Biochemist: The nanobody covers a patch of strands and neighbouring loops on a cupin from Gammaproteobacteria, where acidic side chains lie among aromatic ones.

The target sequence is: MAKPKNRADLPEGFTYRGTLPTDPNGVELMLEGWDAGTSEPPHCHPGDDMTVMSQGEMHVQFYVVENNKLVKDGPVEIYKQGETAYIRKGQIHSVNYVNTCKLVYVHNGAFDFIESELPMADDA

The starting nanobody is: EVQLVESGGGVVQPGGSLRLSCAASGFTVGFSAMYWYRQAAGIERELIAYINARGYIDYVDSVKGRFTISRDNSENTMYLQMNSLRAEDTGLYYCARSRIARGRGIPRESDIDHWGQGTLVTVSS

The predicted pose of the binder on its target:
């Protein structure tokens, strides 16, 4: 079995692991670091993924679409060191990294970030 | 507390090379979305290259193949290696940081929360 290798185009200090580039059923793992107060706007991915927290506290808000607007779907989910977040294909979510976070991000296939173009439901 | 200080600008002949540095303090370069912008006289500031917190790197078409972004976490510094410089590359070069991470999405200038002071690059014969 061939050993996964770092991608040559990653910046110094950032780590990526994957199966062979030609494997259509391969997985990608990214060792990620995030500064405190960083956020990701509402988005989804074309595949399932999971995030294993190795340090810090990550908040995830899920959304559904109602009347062409984004509506919060349940409470903010909180993930701390040792905990795992699972996000399914097409599930719309936003993320806040409350403090400095380190994590392992695992997904099948190519990564994509499909930002929602819909407005938030008015919180009046 | 967050500071970005660019250096390495100067005067160079067409076809020449320069390496710009963006020394950061108050945050970790390797954990942030970071950007290079440039501004020529009389023109709006334009994005030229970025690296997001997931390590995805992209360039505008006019610099692809000539410019290379990199980071050195031990020095908390981002670099821009500029090769095959052209007269139209003349301008002020800024590094910038954002707390909004858009994955592979196109960065928006409104996401930037900190700018460096700029370093001048002049390409002239």

Numbering runs sequentially along each chain, not by an antibody scheme. How do the two meet?

Structural biologist: The binder's CDR1 lies against target G33 to D35, CDR2 reaches target E32 and W34, and CDR3 runs past S39 and P41 toward F111 and E115. All structures and binding effects here are predictions that experiments would have to confirm.

Biochemist: What does A53→V do in the binder's CDR2?

Structural biologist: Computed binding goes up, and this becomes the current lead. Both side chains rest against target W34, but valine probably covers the ring more fully. Binder R108 also gains a salt bridge to target E117.

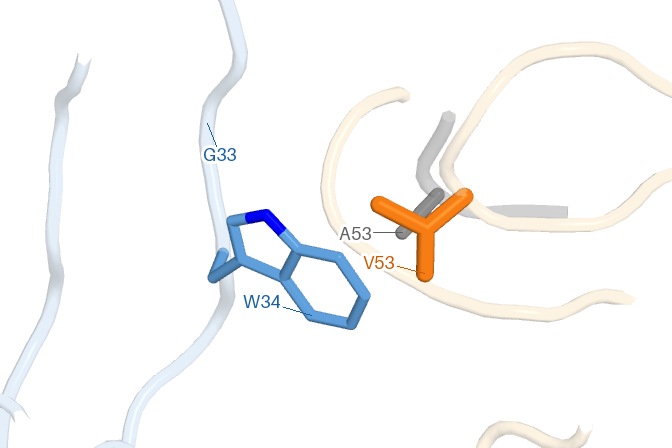
A53→V beside target G33 and W34, with the old side chain gray, the new one orange and target residues blue. Here and below, any dashes link polar atoms that lie close in one sampled model; the text follows the consensus of the predictions, so the two can differ.

Biochemist: And S32→R in CDR1?

Structural biologist: Computed binding goes down sharply, so the lead keeps serine. That serine only grazes target D35. Arginine might seem a natural partner for the acid, but this variant has no reliable docked arrangement from which to read a cause.

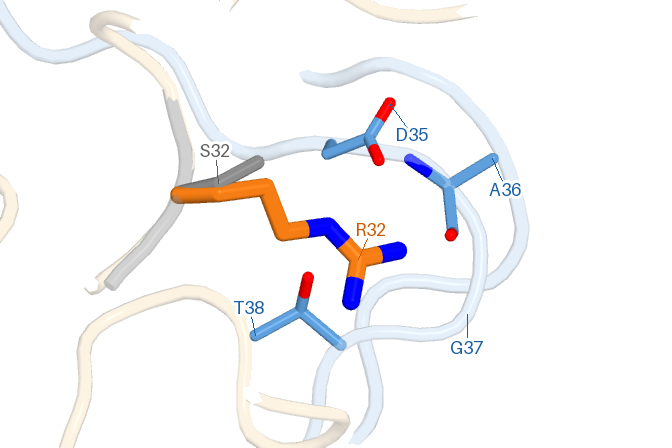
S32→R laid onto the earlier design's pose, near target D35, A36, G37 and T38.

Biochemist: What about I100→V/G103→Y in CDR3?

Structural biologist: The pair sends computed binding up, and both are carried forward. Valine keeps isoleucine's contact with target P41. Where glycine hardly reaches target F113, tyrosine lies against F111 and F113. Binder R104 gains a salt bridge to target D112, while binder R108 loses those to E115 and E117. The aromatic contact plausibly helps, though neither substitution is tested alone.

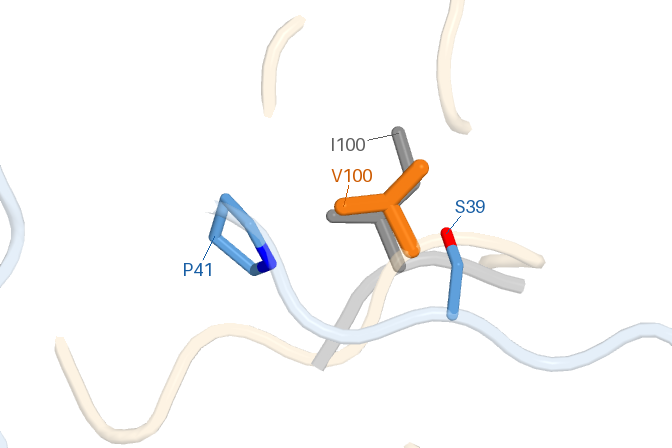
I100→V beside target S39 and P41.

Biochemist: How does F31→L/A101→V fare?

Structural biologist: Computed binding goes far down. In CDR1, phenylalanine spans target G33, W34, D35, T100 and K102; leucine loses T100, K102 and the backbone hydrogen bond to D35. In CDR3, valine retains alanine's contact with target W34 and backbone bond to S39. The visible losses are at binder position 31, but either substitution could be responsible.

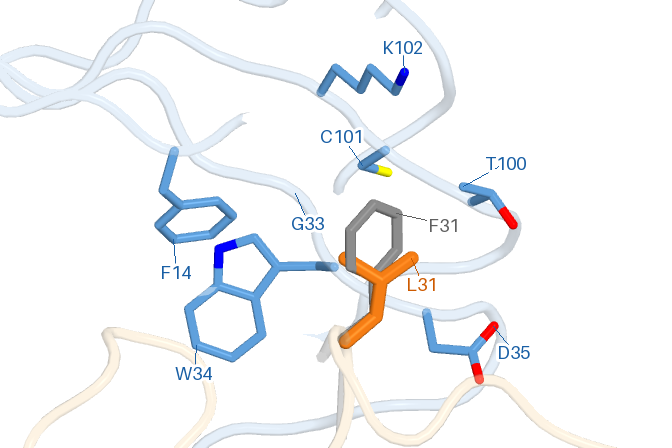
F31→L among target G33, W34, D35, T100 and K102.

Biochemist: And F31→L/R99→Y?

Structural biologist: Again computed binding goes down steeply. In the lead, binder F31 and R99 form backbone hydrogen bonds to target D35 and S39, respectively. The variant cannot be placed with confidence, so the fate of those bonds is unknown.

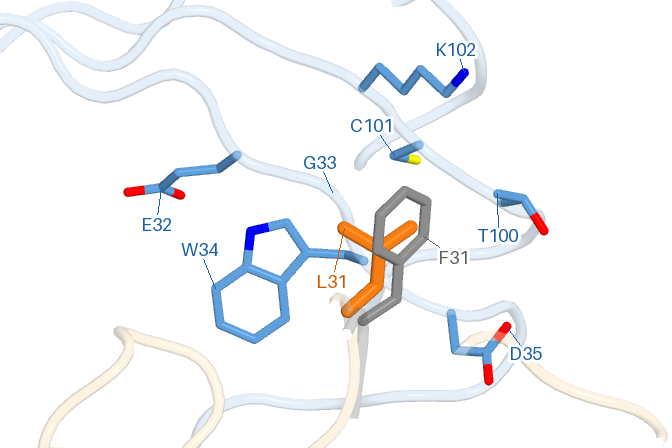
F31→L laid onto the earlier design's pose, near target W34, D35, T100 and K102.

Biochemist: What happens with F27→L/F31→L, both in CDR1?

Structural biologist: Computed binding holds about level, and the lead is unchanged. Binder position 27 loosens against target D35, and binder S32 loses its hydrogen bond there. L31 gives up target T100 and K102 but keeps its backbone bond to D35. Leucine is therefore tolerable in this setting, which suggests that its partner substitutions matter in the previous two variants.

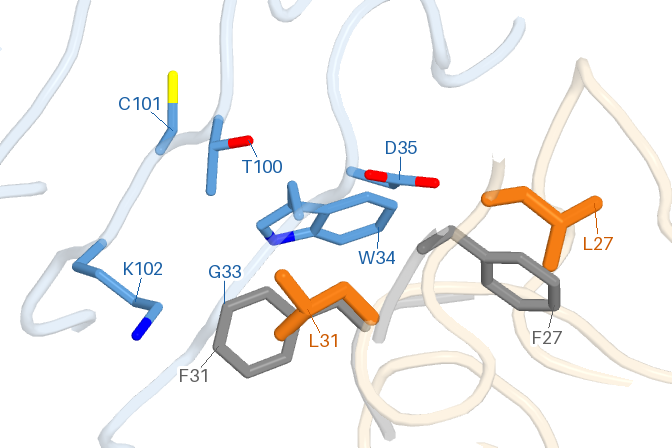
F27→L/F31→L beside target G33, W34, D35, T100 and K102.

Biochemist: What about R54→Y/Y103→I?

Structural biologist: That takes computed binding a long way down, and no dependable complex emerges. In the lead, CDR2's R54 lies against target E32, W34 and F111 and forms salt bridges with E32 and E40, while binder Y103 meets F111 and F113. The pair removes a charge at one site and a ring at the other.

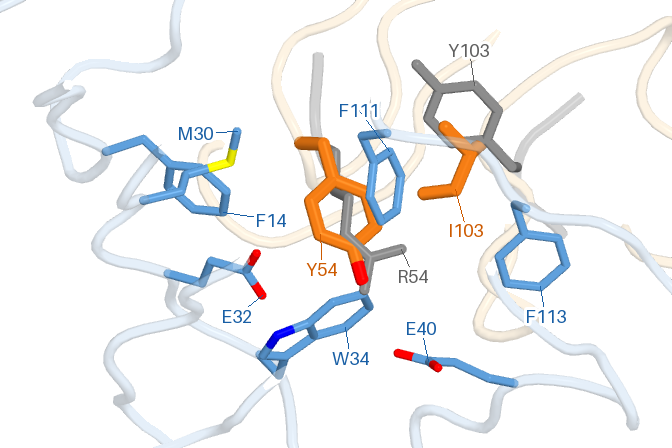
R54→Y/Y103→I with target E32, W34, E40, F111 and F113.

Biochemist: And R54→Y alone?

Structural biologist: It is enough to send computed binding far down. Tyrosine still touches target W34, but the salt bridges vanish, and binder F31 loses its contacts with target W34 and T100 and its backbone bond to D35. A neutral ring apparently cannot serve the two glutamates.

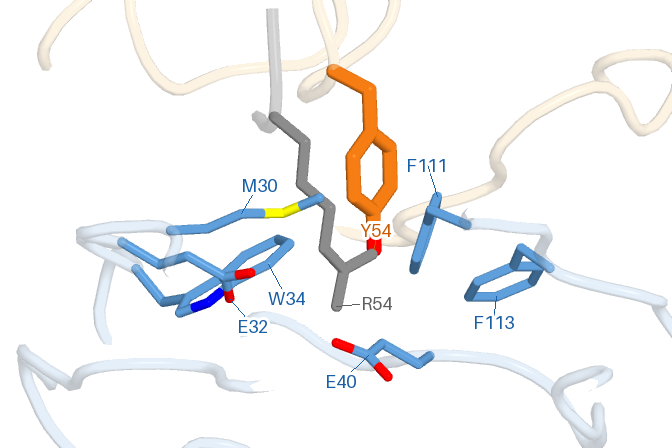
R54→Y beside target E32, W34, E40 and F111.

Biochemist: How about R54→V?

Structural biologist: Computed binding goes down heavily. The binder shifts, leaving valine only brushing target D9, L10, P11 and F14, and binder F31 loses its backbone bond to target D35. Valine has neither arginine's reach nor its charge.

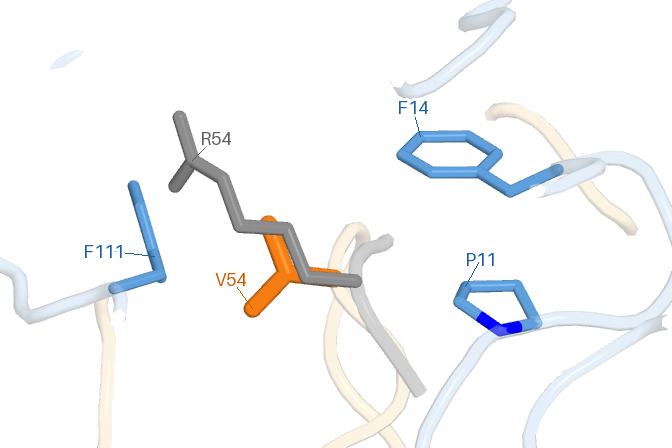
R54→V with the old binder laid onto the new pose, near target P11, F14 and F111.

Biochemist: What does R54→Q/V100→Q give?

Structural biologist: A large step down in computed binding. Binder Q100 keeps valine's contact with target P41, whereas Q54 only skims target F14, E32 and W34, without salt bridges. The missing charge is a likely cause, though this pair does not isolate it.

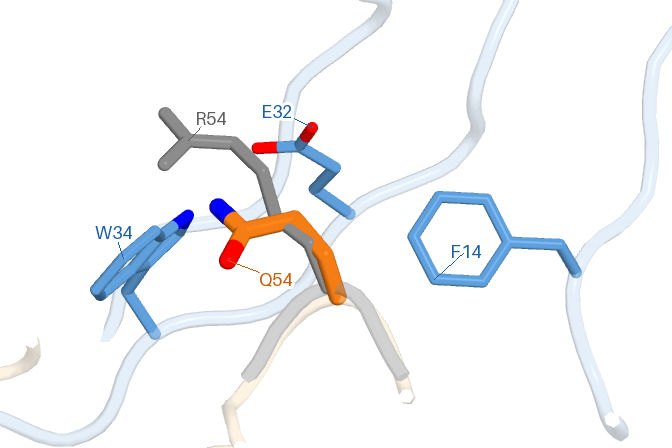
R54→Q with the old binder laid onto the new pose, near target F14, E32 and W34.

Biochemist: And G30→A/F31→V in CDR1?

Structural biologist: Down goes computed binding, by a wide margin. Alanine loses glycine's faint touch on target G33, and valine scarcely reaches G33 and D35. Binder S32 loses its hydrogen bond, and binder R54 no longer rests on target E32 and W34, although binder R108 regains its bridge to target E117. Valine may be too short to replace phenylalanine, or alanine may constrain the loop.

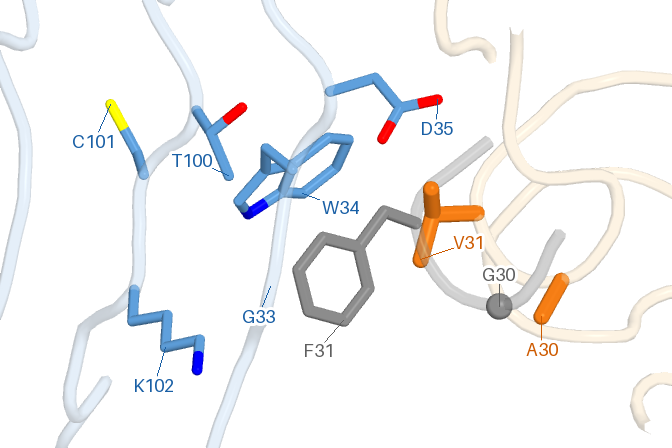
G30→A/F31→V beside target G33, W34, D35, T100 and K102.

Biochemist: What does S32→R do on the current lead?

Structural biologist: Here computed binding goes up, and arginine joins the lead. Serine offers a hydrogen bond to target D35; arginine lies along D35 and T38, forms a salt bridge with D35 and hydrogen-bonds to the A36 backbone. The earlier S32→R variant differs only in lacking I100→V/G103→Y, so perhaps that pair steadies the binder enough for arginine to settle.

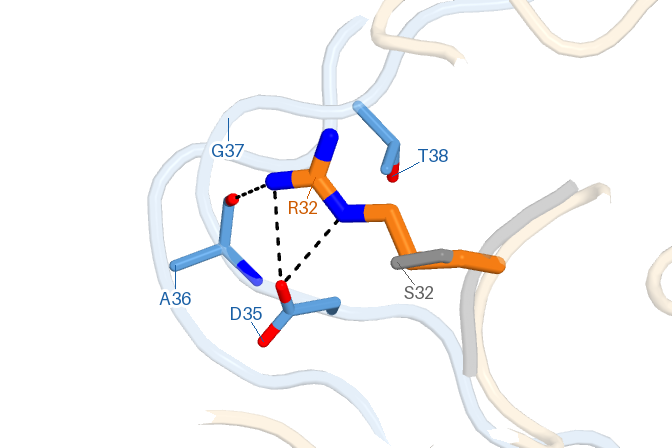
S32→R beside target D35, A36, G37 and T38.

Biochemist: What about Y56→R in CDR2?

Structural biologist: Computed binding goes down sharply. Neither side chain touches the target consistently, so direct contacts do not explain it. Binder F31 loses target T100, K102 and its backbone bond to D35, hinting at an indirect effect.

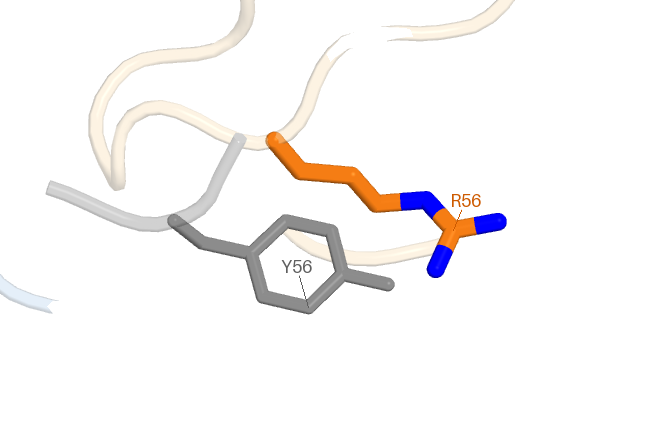
Y56→R, with no target residue close enough to be drawn.

Biochemist: And R54→N?

Structural biologist: It drives computed binding far down, leaving the binder's placement uncertain. Asparagine is polar but short and neutral, so it presumably cannot replace arginine's bridges to target E32 and E40.

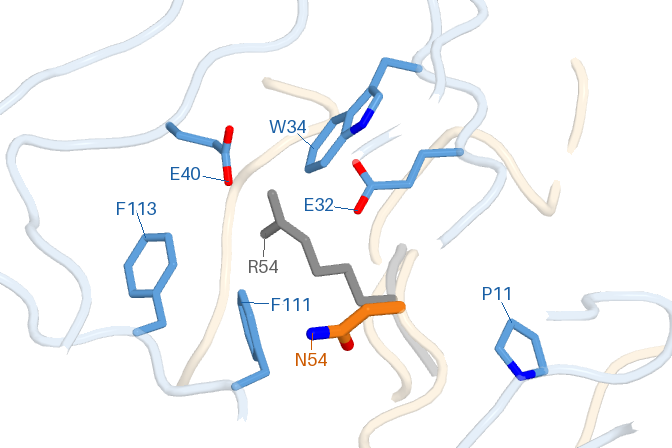
R54→N laid onto the earlier design's pose, near target E32, W34, E40 and F111.

Biochemist: How does R32→Y fare?

Structural biologist: Computed binding goes down a great deal. Tyrosine still contacts target D35 and T38 and hydrogen-bonds to D35, but lacks the salt bridge and the bond to A36. Neighbouring binder F31 also loses its hold on target W34 and D35, possibly because the rigid ring displaces the loop.

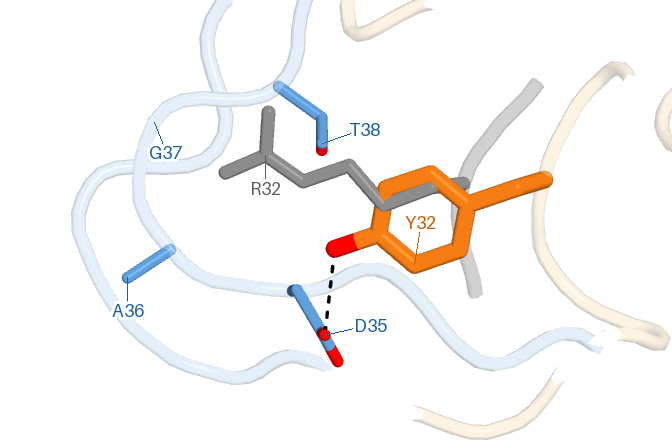
R32→Y beside target D35, A36, G37 and T38.

Biochemist: What about R99→Q/V100→D in CDR3?

Structural biologist: Computed binding goes steeply down, with no trustworthy structure to inspect. In the lead, these positions bond to the target S39 backbone and touch P41. Removing a positive charge and adding a negative one may suit this acidic surface poorly.

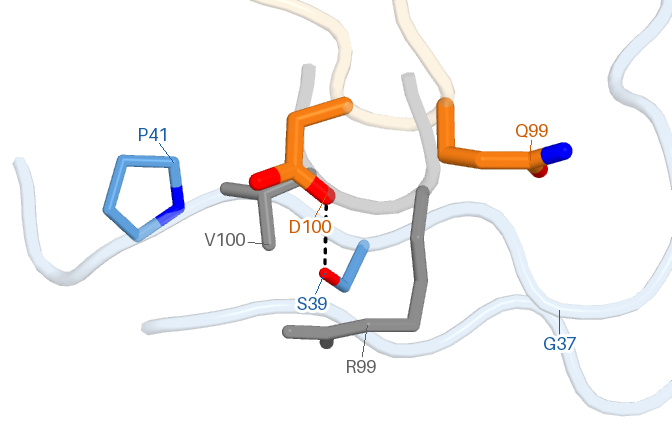
R99→Q/V100→D with target G37, S39 and P41.

Biochemist: And F27→N?

Structural biologist: Computed binding goes far down, and the docking is unresolved. Binder F27 only brushes target D35, too little to explain this. Since leucine is tolerated there alongside F31→L, a hydrophobic residue may be supporting the shape of CDR1.

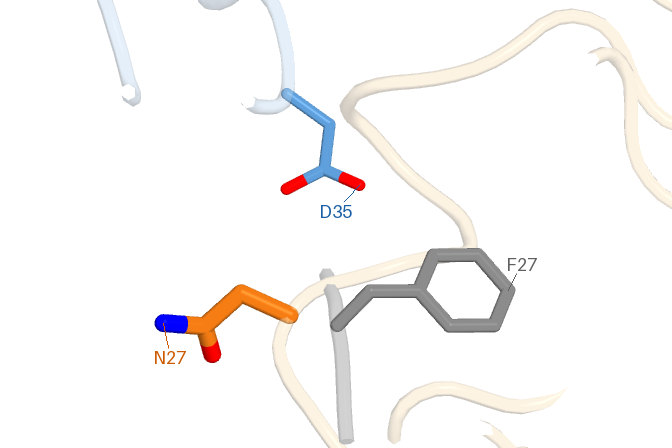
F27→N laid onto the earlier design's pose, near target D35.

Biochemist: What does S98→L/R102→H do in CDR3?

Structural biologist: It brings computed binding down sharply, without a convincing bound arrangement. In the lead, binder S98 grazes target T38, while binder R102 rests on target P41 and pairs with E115. Leucine might crowd the loop, and mostly neutral histidine might forfeit the salt bridge; their effects cannot be separated.

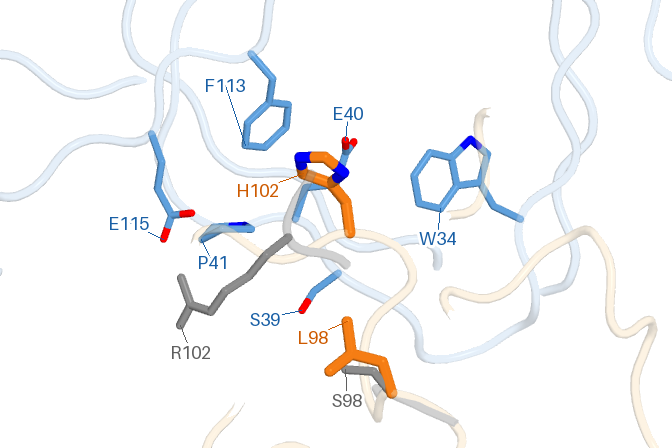
S98→L/R102→H laid onto the earlier design's pose, near target S39, P41, F113 and E115.

Biochemist: Which design ranks best overall?

Structural biologist: The one carrying S32→R/A53→V/I100→V/G103→Y. Its computed binding is far above the start's, and its interface is confidently predicted.

Its sequence is: EVQLVESGGGVVQPGGSLRLSCAASGFTVGFRAMYWYRQAAGIERELIAYINVRGYIDYVDSVKGRFTISRDNSENTMYLQMNSLRAEDTGLYYCARSRVARYRGIPRESDIDHWGQGTLVTVSS

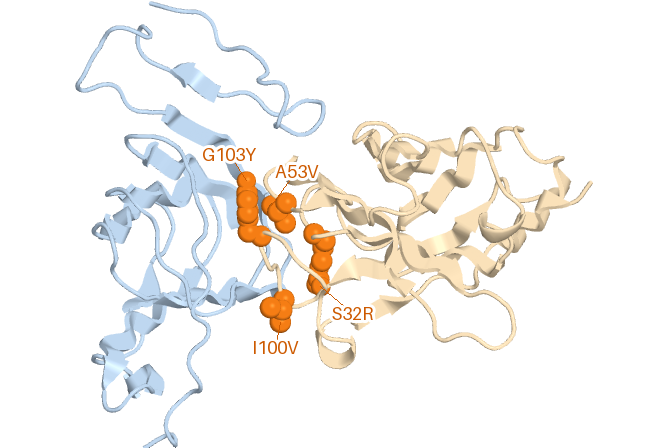
The whole final complex, with the target pale blue, the binder pale orange and side chains that differ from the start as orange spheres.

Biochemist: So what does this target want from a binder?

Structural biologist: The predictions favor long, positive side chains facing its acids: binder R54 at target E32 and E40, and binder R32 at target D35, provided CDR3 carries V100 and Y103. Binder R102 and R104 extend that pattern to target E115 and D112. They also favor hydrophobic cover, with binder F31 and V53 around target W34, V100 on target P41 and Y103 against target F111 and F113, while backbone hydrogen bonds hold target D35 and S39.

On the binder, they argue against neutral replacements for R54, tyrosine at 32, asparagine at 27 and arginine at 56. From paired substitutions only, they also caution against valine at 31 and a less positive CDR3.